The target was a sequence from the large subunit of exodeoxyribonuclease VII of Verrucomicrobiales, an enzyme that degrades single-stranded DNA. The site was a largely hydrophobic surface formed by a helix and the strands beside it.

Target sequence: MDLFSRPKTPEEKTLSVTQLLRRMKNLLEVQVGEVWIEGEVSNLKKQGSGHWYFSLKDEGAQIQCAMFGARKRQGAEALEDGAKVRIFAEASVYEARGQLQVIVQKGGARWHG

Starting binder, a 65-residue minibinder: PPSPRERVFNEMTEIYESLRRRGGVSSGTYQILDFLIAAMARQSSGDPELSRRFRELREKLRELQ

In silico complex, binder last:
Amino acid sequence: MDLFSRPKTPEEKTLSVTQLLRRMKNLLEVQVGEVWIEGEVSNLKKQGSGHWYFSLKDEGAQIQCAMFGARKRQGAEALEDGAKVRIFAEASVYEARGQLQVIVQKGGARWHG
Amino acid sequence: PPSPRERVFNEMTEIYESLRRRGGVSSGTYQILDFLIAAMARQSSGDPELSRRFRELREKLRELQ
Repeated sequence: MDLFSRPKTPEEKTLSVTQLLRRMKNLLEVQVGEVWIEGEVSNLKKQGSGHWYFSLKDEGAQIQCAMFGARKRQGAEALEDGAKVRIFAEASVYEARGQLQVIVQKGGARWHG
Repeated sequence: PPSPRERVFNEMTEIYESLRRRGGVSSGTYQILDFLIAAMARQSSGDPELSRRFRELREKLRELQ
């Protein structure tokens, strides 16, 4: 019997919380990667560090966004509370809280006809 | 052999089973998995059967809340 090809037992499949979060983070980073997301900016906070945090929302959901070194990034000037924007962001996990987070690379105003 | 996306489906099924054995899912973990499964279903639109399997997994995850 080849042990390396057999189905795993329940004990072999049990994940710690840390292992679970790291697996989900890796799947997000590898399989989803960077995406364009659109929505309305809310609760924009500009920290003294130069890092900005905000929510991006629509009628059905909201996600937490972090933009590191925001003043140096393309499109940062379009980000203000109430603005309807498109952001280019990496989907990730904030491991300390086990939460979905997107890391914003660049932004811009949402285009409309 | 399973395609790359089928391998992701299998891995996500293992994660789901781990949560089911624990008896539930935290809201943070739920949000992460729901986002990920929805993204995989959209990326699998060229394979309707696999896309359906991702959507079914998403519904099973909702039942753990």

The binder's first helix lay along the target helix, with V8, E11 and I15 against target Q31, L27 and L20. Its second helix set I32, L33, F35 and L36 into a patch including target M24, L27, L28, A91, V93 and L100. All structures and binding outcomes here were computed, and none was measured in an experiment. Each round altered the current lead, initially the starting binder.

Round 1 tried E11->K + I15->L + R22->K, which was predicted to destabilize the complex severely. Binder E11 had rested on target L27 and I15 on target L20, while R22 only grazed the site. The variant could not be placed reliably, so its contacts were unknown. Reversing a charge near target R23 or reshaping the side chain over target L20 may have been responsible.

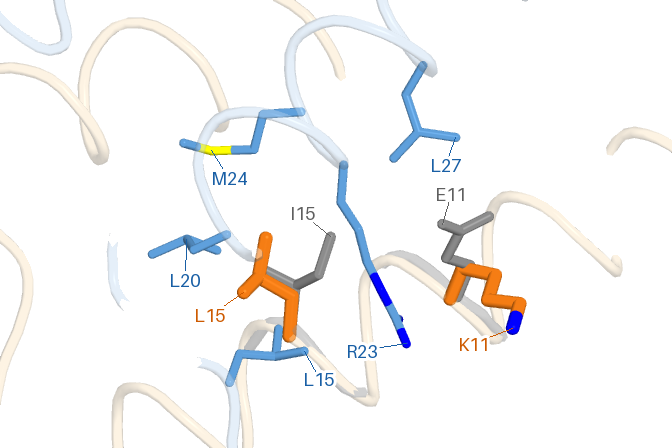
Binder I15->L and E11->K, overlaid on the lead's pose near target L20, R23 and L27, with old side chains gray, new ones orange and target residues blue. Throughout, dashed lines are the polar contacts of just the one model drawn; a bond that most other predictions lack is treated as absent in the text.

With E14->D + F35->E in round 2, predicted binding was greatly reduced. Binder E14 had formed a salt bridge with target R23, and F35 had nestled against target L28, A91 and L100. No dependable pose emerged. Burying a carboxylate in place of an aromatic ring is costly and was the likelier cause, although the shorter aspartate may have contributed.

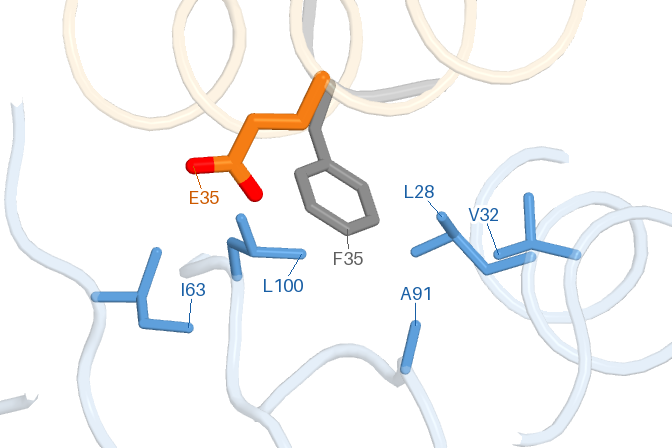
Binder F35->E, overlaid on the lead's pose among target L28, A91 and L100.

Round 3, L33->Q + Q43->E, was predicted to be very harmful. Binder L33 had covered target M24, and Q43 had hydrogen-bonded to the backbone of target Q31. The new arrangement was uncertain, but glutamine is a poorer partner for methionine, and glutamate cannot donate a hydrogen bond to a backbone carbonyl.

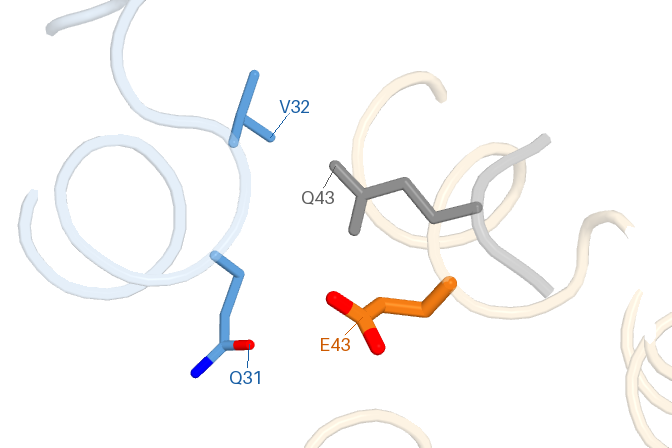
Binder Q43->E, overlaid on the lead's pose beside target Q31 and V32.

In round 4, E11->M + M12->I + R21->K made the modelled interaction weaker. Binder M11 still leaned on target L27, and I12 brushed it as lightly as M12 had. Binder K21 lost the arginine's hydrogen bond to the backbone of target K13 and found no lasting substitute. That was the visible difference, though losing the charge at binder position 11 could also have mattered.

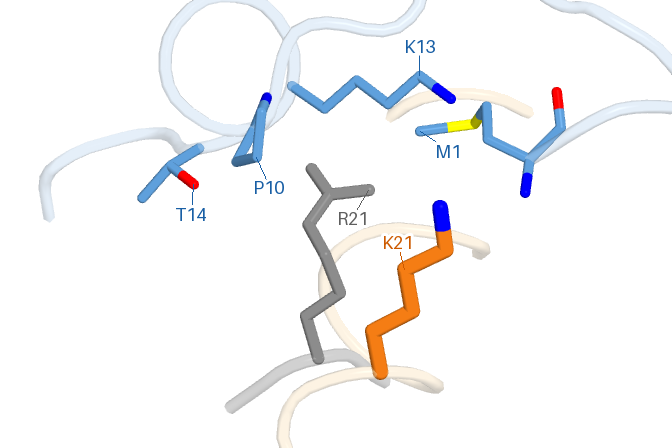
Binder R21->K near target P10, K13 and T14.

Round 5 introduced I15->Y + S18->Y + Q31->W, and predicted binding fell sharply. Binder I15 had sat on target L20, with S18 just reaching target K13 and L15. Binder Q31 had hydrogen-bonded to the backbone of target Q62 while lying against L100. The variant had no trustworthy placement, perhaps because the large rings left too little room for the helices to settle.

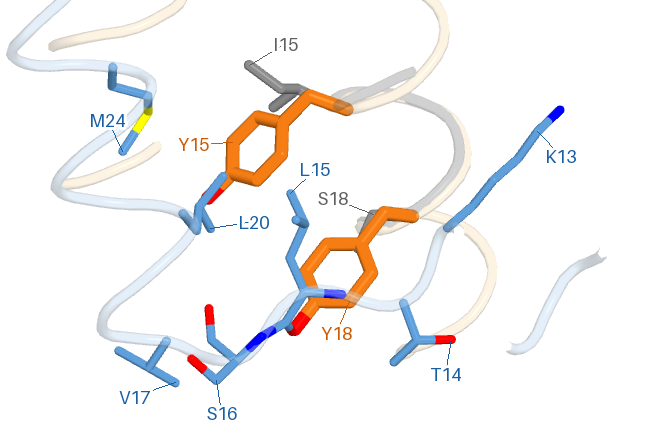
Binder I15->Y and S18->Y, overlaid on the lead's pose near target K13, L15, L20 and M24.

R22->I + Q43->K, in round 6, was predicted to strengthen binding. Binder I22 gave up the arginine's faint contact with target V17 and L20. Binder K43 traded the hydrogen bond to the backbone of target Q31 for packing against target V32, which lysine's long aliphatic stem can provide. Either change could have produced the gain, and both were carried into the new lead.

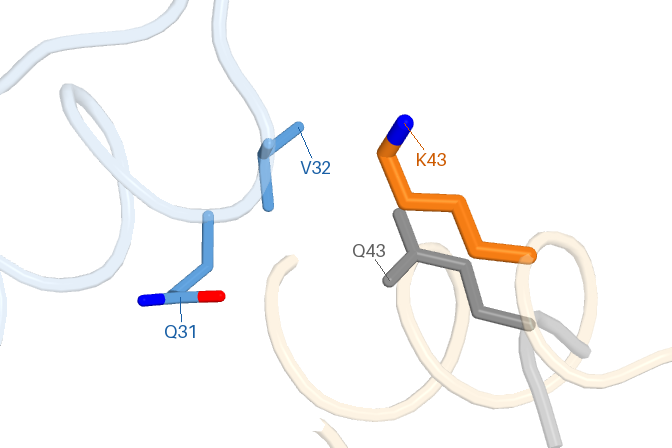
Binder Q43->K beside target Q31 and V32.

Round 7 brought E49->A + S51->R, which was predicted to stabilize the complex. Both positions lay in the binder's third helix and had no persistent target contact before or after. Elsewhere, binder I15 gained target M24 and binder L19 gained target L20, while binder T29 stopped packing against M24. The effect was presumably indirect, through helix stability or overall charge. This variant became the current lead.

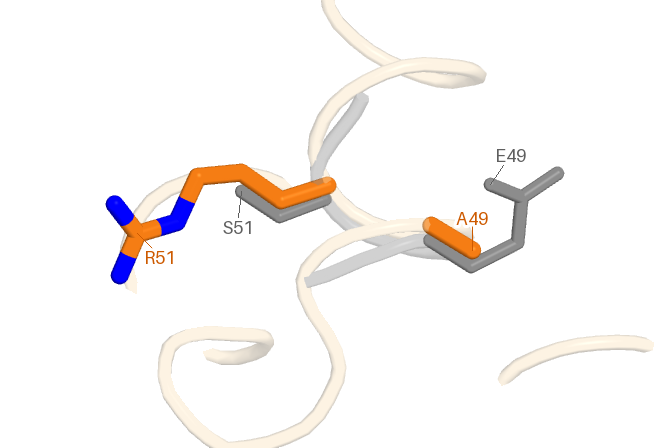
Binder E49->A and S51->R, with no target residue close enough to be drawn.

After E11->D + Q31->K + L36->I in round 8, the modelled interaction was much weaker. Binder D11 exchanged packing on target L27 for a salt bridge with target R23, and K31 lost the hydrogen bond to the backbone of target Q62. Binder I36 kept target M24, L27 and L28 and added V32. However, binder I15 came away from target L20 and M24, and binder L19 from L20. The new contacts apparently did not make up for those lost.

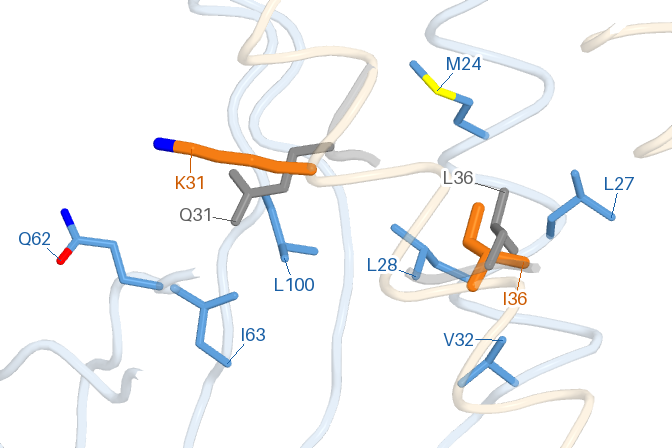
Binder L36->I and Q31->K with target M24, L27, L28, Q62 and L100.

Round 9 combined V8->E + F35->R + L36->Y and was predicted to weaken binding drastically. Binder V8 had touched target Q31, F35 had filled the space by target L28, I37, A91 and L100, and L36 had spanned target M24, L27 and L28. No credible pose was found. A charge and a bulky phenol side by side probably suited this greasy surface poorly.

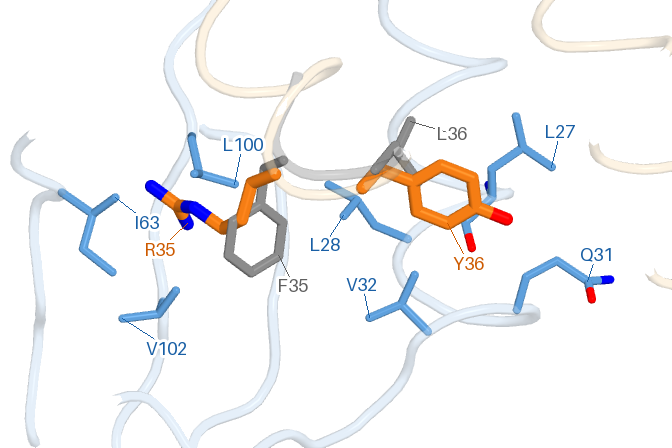
Binder L36->Y and F35->R, overlaid on the lead's pose near target L27, L28, V32 and L100.

Predicted binding was reduced by E14->I + G28->Q in round 10. Binder I14 lost the salt bridge with target R23 and met target L3 instead. Where glycine had only skimmed target G98, binder Q28 hydrogen-bonded to the backbone of target R97 and lay against G98 and Q99. Meanwhile, binder I15, L19 and R21 let go of target M24, L20 and K13, respectively, suggesting that the new contacts came at the expense of the first helix's fit.

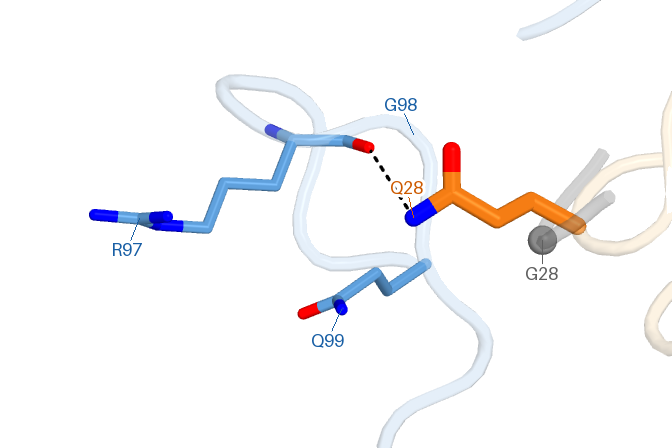
Binder G28->Q beside target R97, G98 and Q99.

Round 11, E14->H + S18->N, left predicted binding essentially unchanged. Binder H14 rested against target K13 in place of the salt bridge with target R23. Binder N18, longer than serine, hydrogen-bonded to the backbone of target L15 and touched L20. The salt bridge therefore seemed dispensable, or else the asparagine offset its loss. The lead stayed as it was.

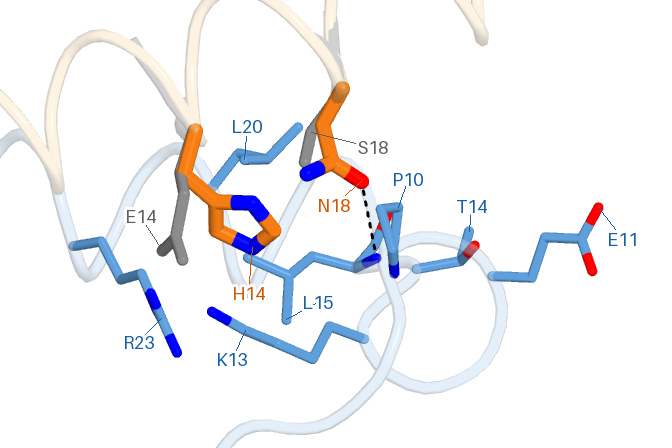
Binder S18->N and E14->H near target K13, L15, L20 and R23.

In round 12, S18->V + L36->K was predicted to be severely harmful. Binder S18 had made only glancing contact with the target, whereas L36 sat in the middle of the site on target M24, L27 and L28. The variant's position was too uncertain to interpret. Pushing lysine's charge into that nonpolar patch was the more plausible cause.

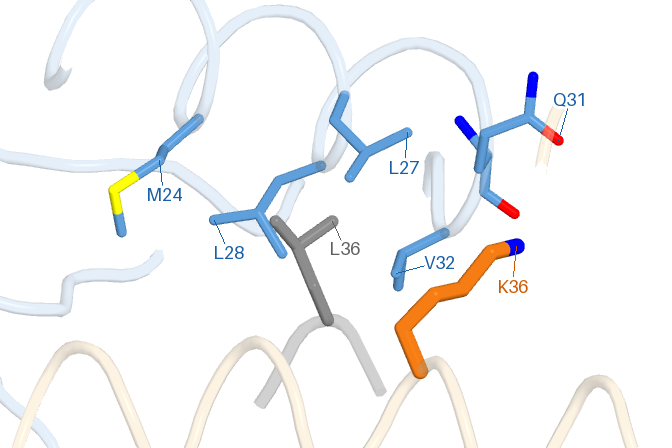
Binder L36->K against target M24, L27 and L28.

Round 13 tested I15->M + F35->L, and the modelled interaction got far weaker. Binder M15 kept target L20 and M24 and extended to R23 and L27. Binder L35 held on to target L100 but lost L28, I37 and A91. Binder A39 and K43 also left target V32, and binder V8 left target Q31. Leucine may have been too small to fill the ring's space, though the methionine could also have shifted the binder.

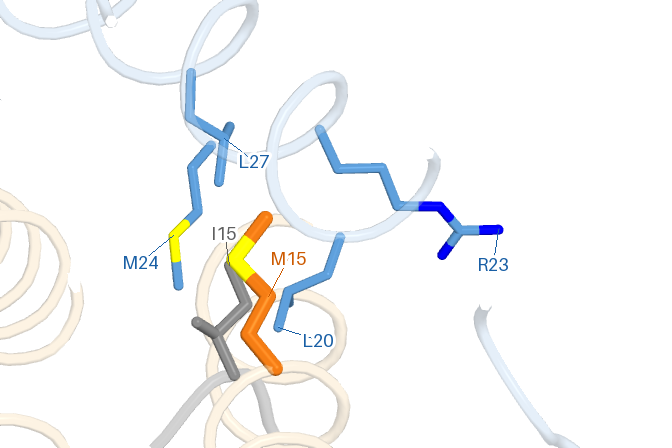
Binder I15->M with target L20, R23, M24 and L27.

T29->S + Q31->Y, in round 14, was predicted to destabilize the complex. Binder T29 had shared a backbone-to-backbone hydrogen bond with target G98, whereas S29 only brushed that area. Binder Y31 retained neither the hydrogen bond to target Q62 nor the contact with L100. Losing these links between the second helix and the target's strands probably explained the decline.

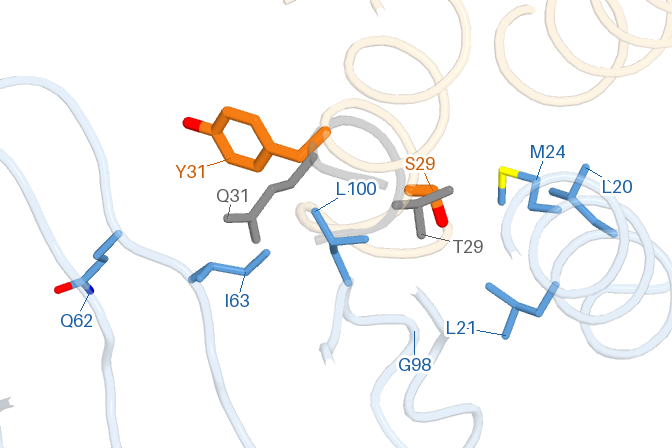
Binder T29->S and Q31->Y near target M24, Q62, G98 and L100.

Round 15 made E14->K + R21->E + I32->W, and predicted binding dropped steeply. Binder E14 had paired with target R23, R21 had bonded to the backbone of target K13, and I32 had fitted among target M24, V93, Q99 and L100. The variant could not be positioned with confidence. Tryptophan may have overfilled that niche, and both charge reversals removed the chemistry behind an existing polar contact.

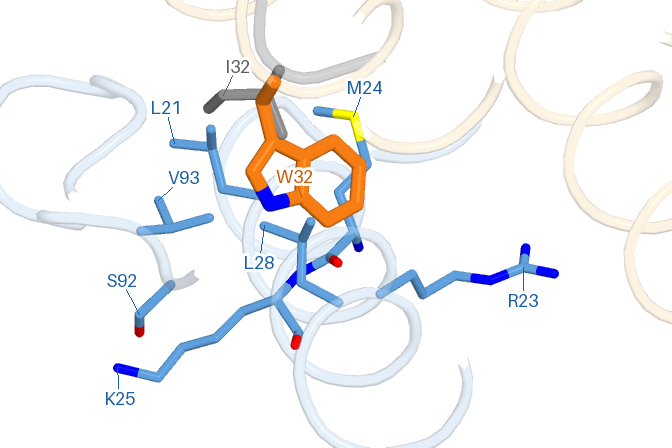
Binder I32->W, overlaid on the lead's pose near target M24, L28 and V93.

With S26->T + L36->V in round 16, the complex was predicted to be much less stable. Binder T26, in a loop, lost serine's slight contact with target R97 and G98. Binder V36 kept target L27 and L28 and gained V32, but no longer reached M24. Binder I15 also lost target M24, L19 lost target L20, and R21 lost target K13. Together with round 8, this suggested that β-branched residues at binder position 36 seated the helices less well than leucine, although neither was tested alone.

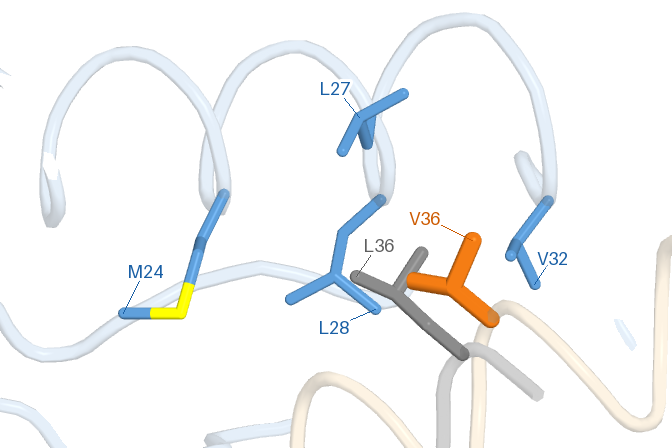
Binder L36->V with target M24, L27, L28 and V32.

Round 17, V8->A + F35->L, was predicted to weaken binding greatly. Binder A8 scarcely reached target Q31, and L35 kept target L28 and L100 but not I37 or A91. Binder Q31 lost its hydrogen bond to target Q62, and binder L36 and A39 lost target M24 and V32, respectively. As in round 13, leucine fell short of target I37 and A91, pointing to a need for phenylalanine's reach.

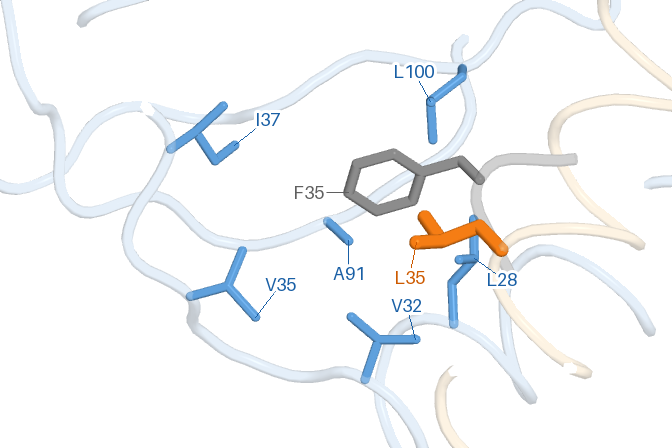
Binder F35->L among target L28, I37, A91 and L100.

In round 18, M12->I + Y30->F + E59->A improved predicted binding. Binder I12 only grazed target L27, as methionine had, and binder positions 30 and 59 stayed off the target. Binder K43 gained contact with target Q31, while R21 lost its hydrogen bond to target K13. These contacts did not explain the gain, which may have arisen within the binder's own fold. All three changes were kept.

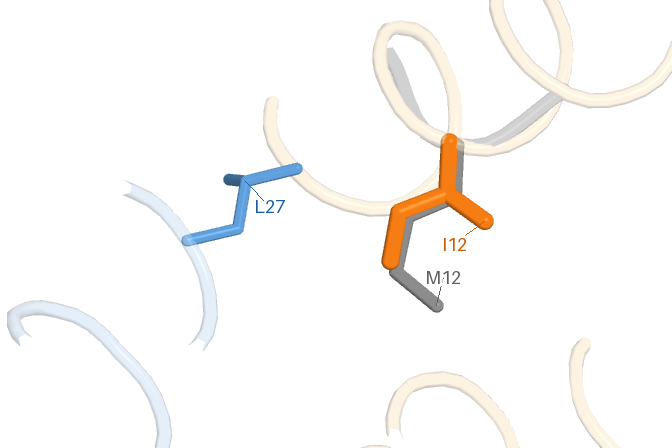
Binder M12->I beside target L27.

The round 18 design was the best overall, with a confidently modelled interface and predicted binding far better than at the start. It carried M12->I + R22->I + Y30->F + Q43->K + E49->A + S51->R + E59->A.

Final binder: PPSPRERVFNEITEIYESLRRIGGVSSGTFQILDFLIAAMARKSSGDPALRRRFRELRAKLRELQ

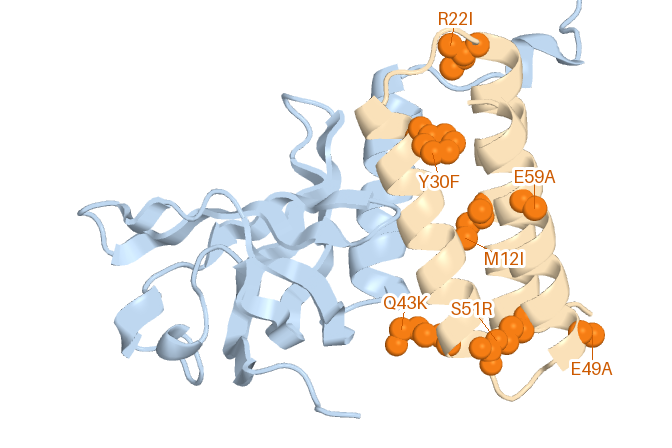
The whole final complex, with the target pale blue, the binder pale orange and side chains that differ from the start as orange spheres.

The predictions favored a closely fitted hydrophobic face on the binder's second helix. This meant phenylalanine at 35 reaching target L28, I37, A91 and L100, leucine at 36 across target M24, L27 and L28, isoleucine at 32 by target M24, V93 and L100, and leucine at 33 on target M24. At one end, binder Q31 supplied a hydrogen bond to the backbone of target Q62, and at the other, K43 lay along target Q31 and V32. On the first helix, the favored designs kept I15 over target L20 and M24, supported by V8 and E11 against the target helix.

Predicted binding suffered in variants that put charges into the hydrophobic face, used a smaller residue at binder 35 or a β-branched one at 36, added large rings at 15, 31, 32 or 36, or replaced binder Q31. Because changes always came in groups, these preferences remained inferences. Extra contacts at the rim did not reliably help, and the predicted gains came with the hydrophobic core intact and changes confined to its edge or away from the target.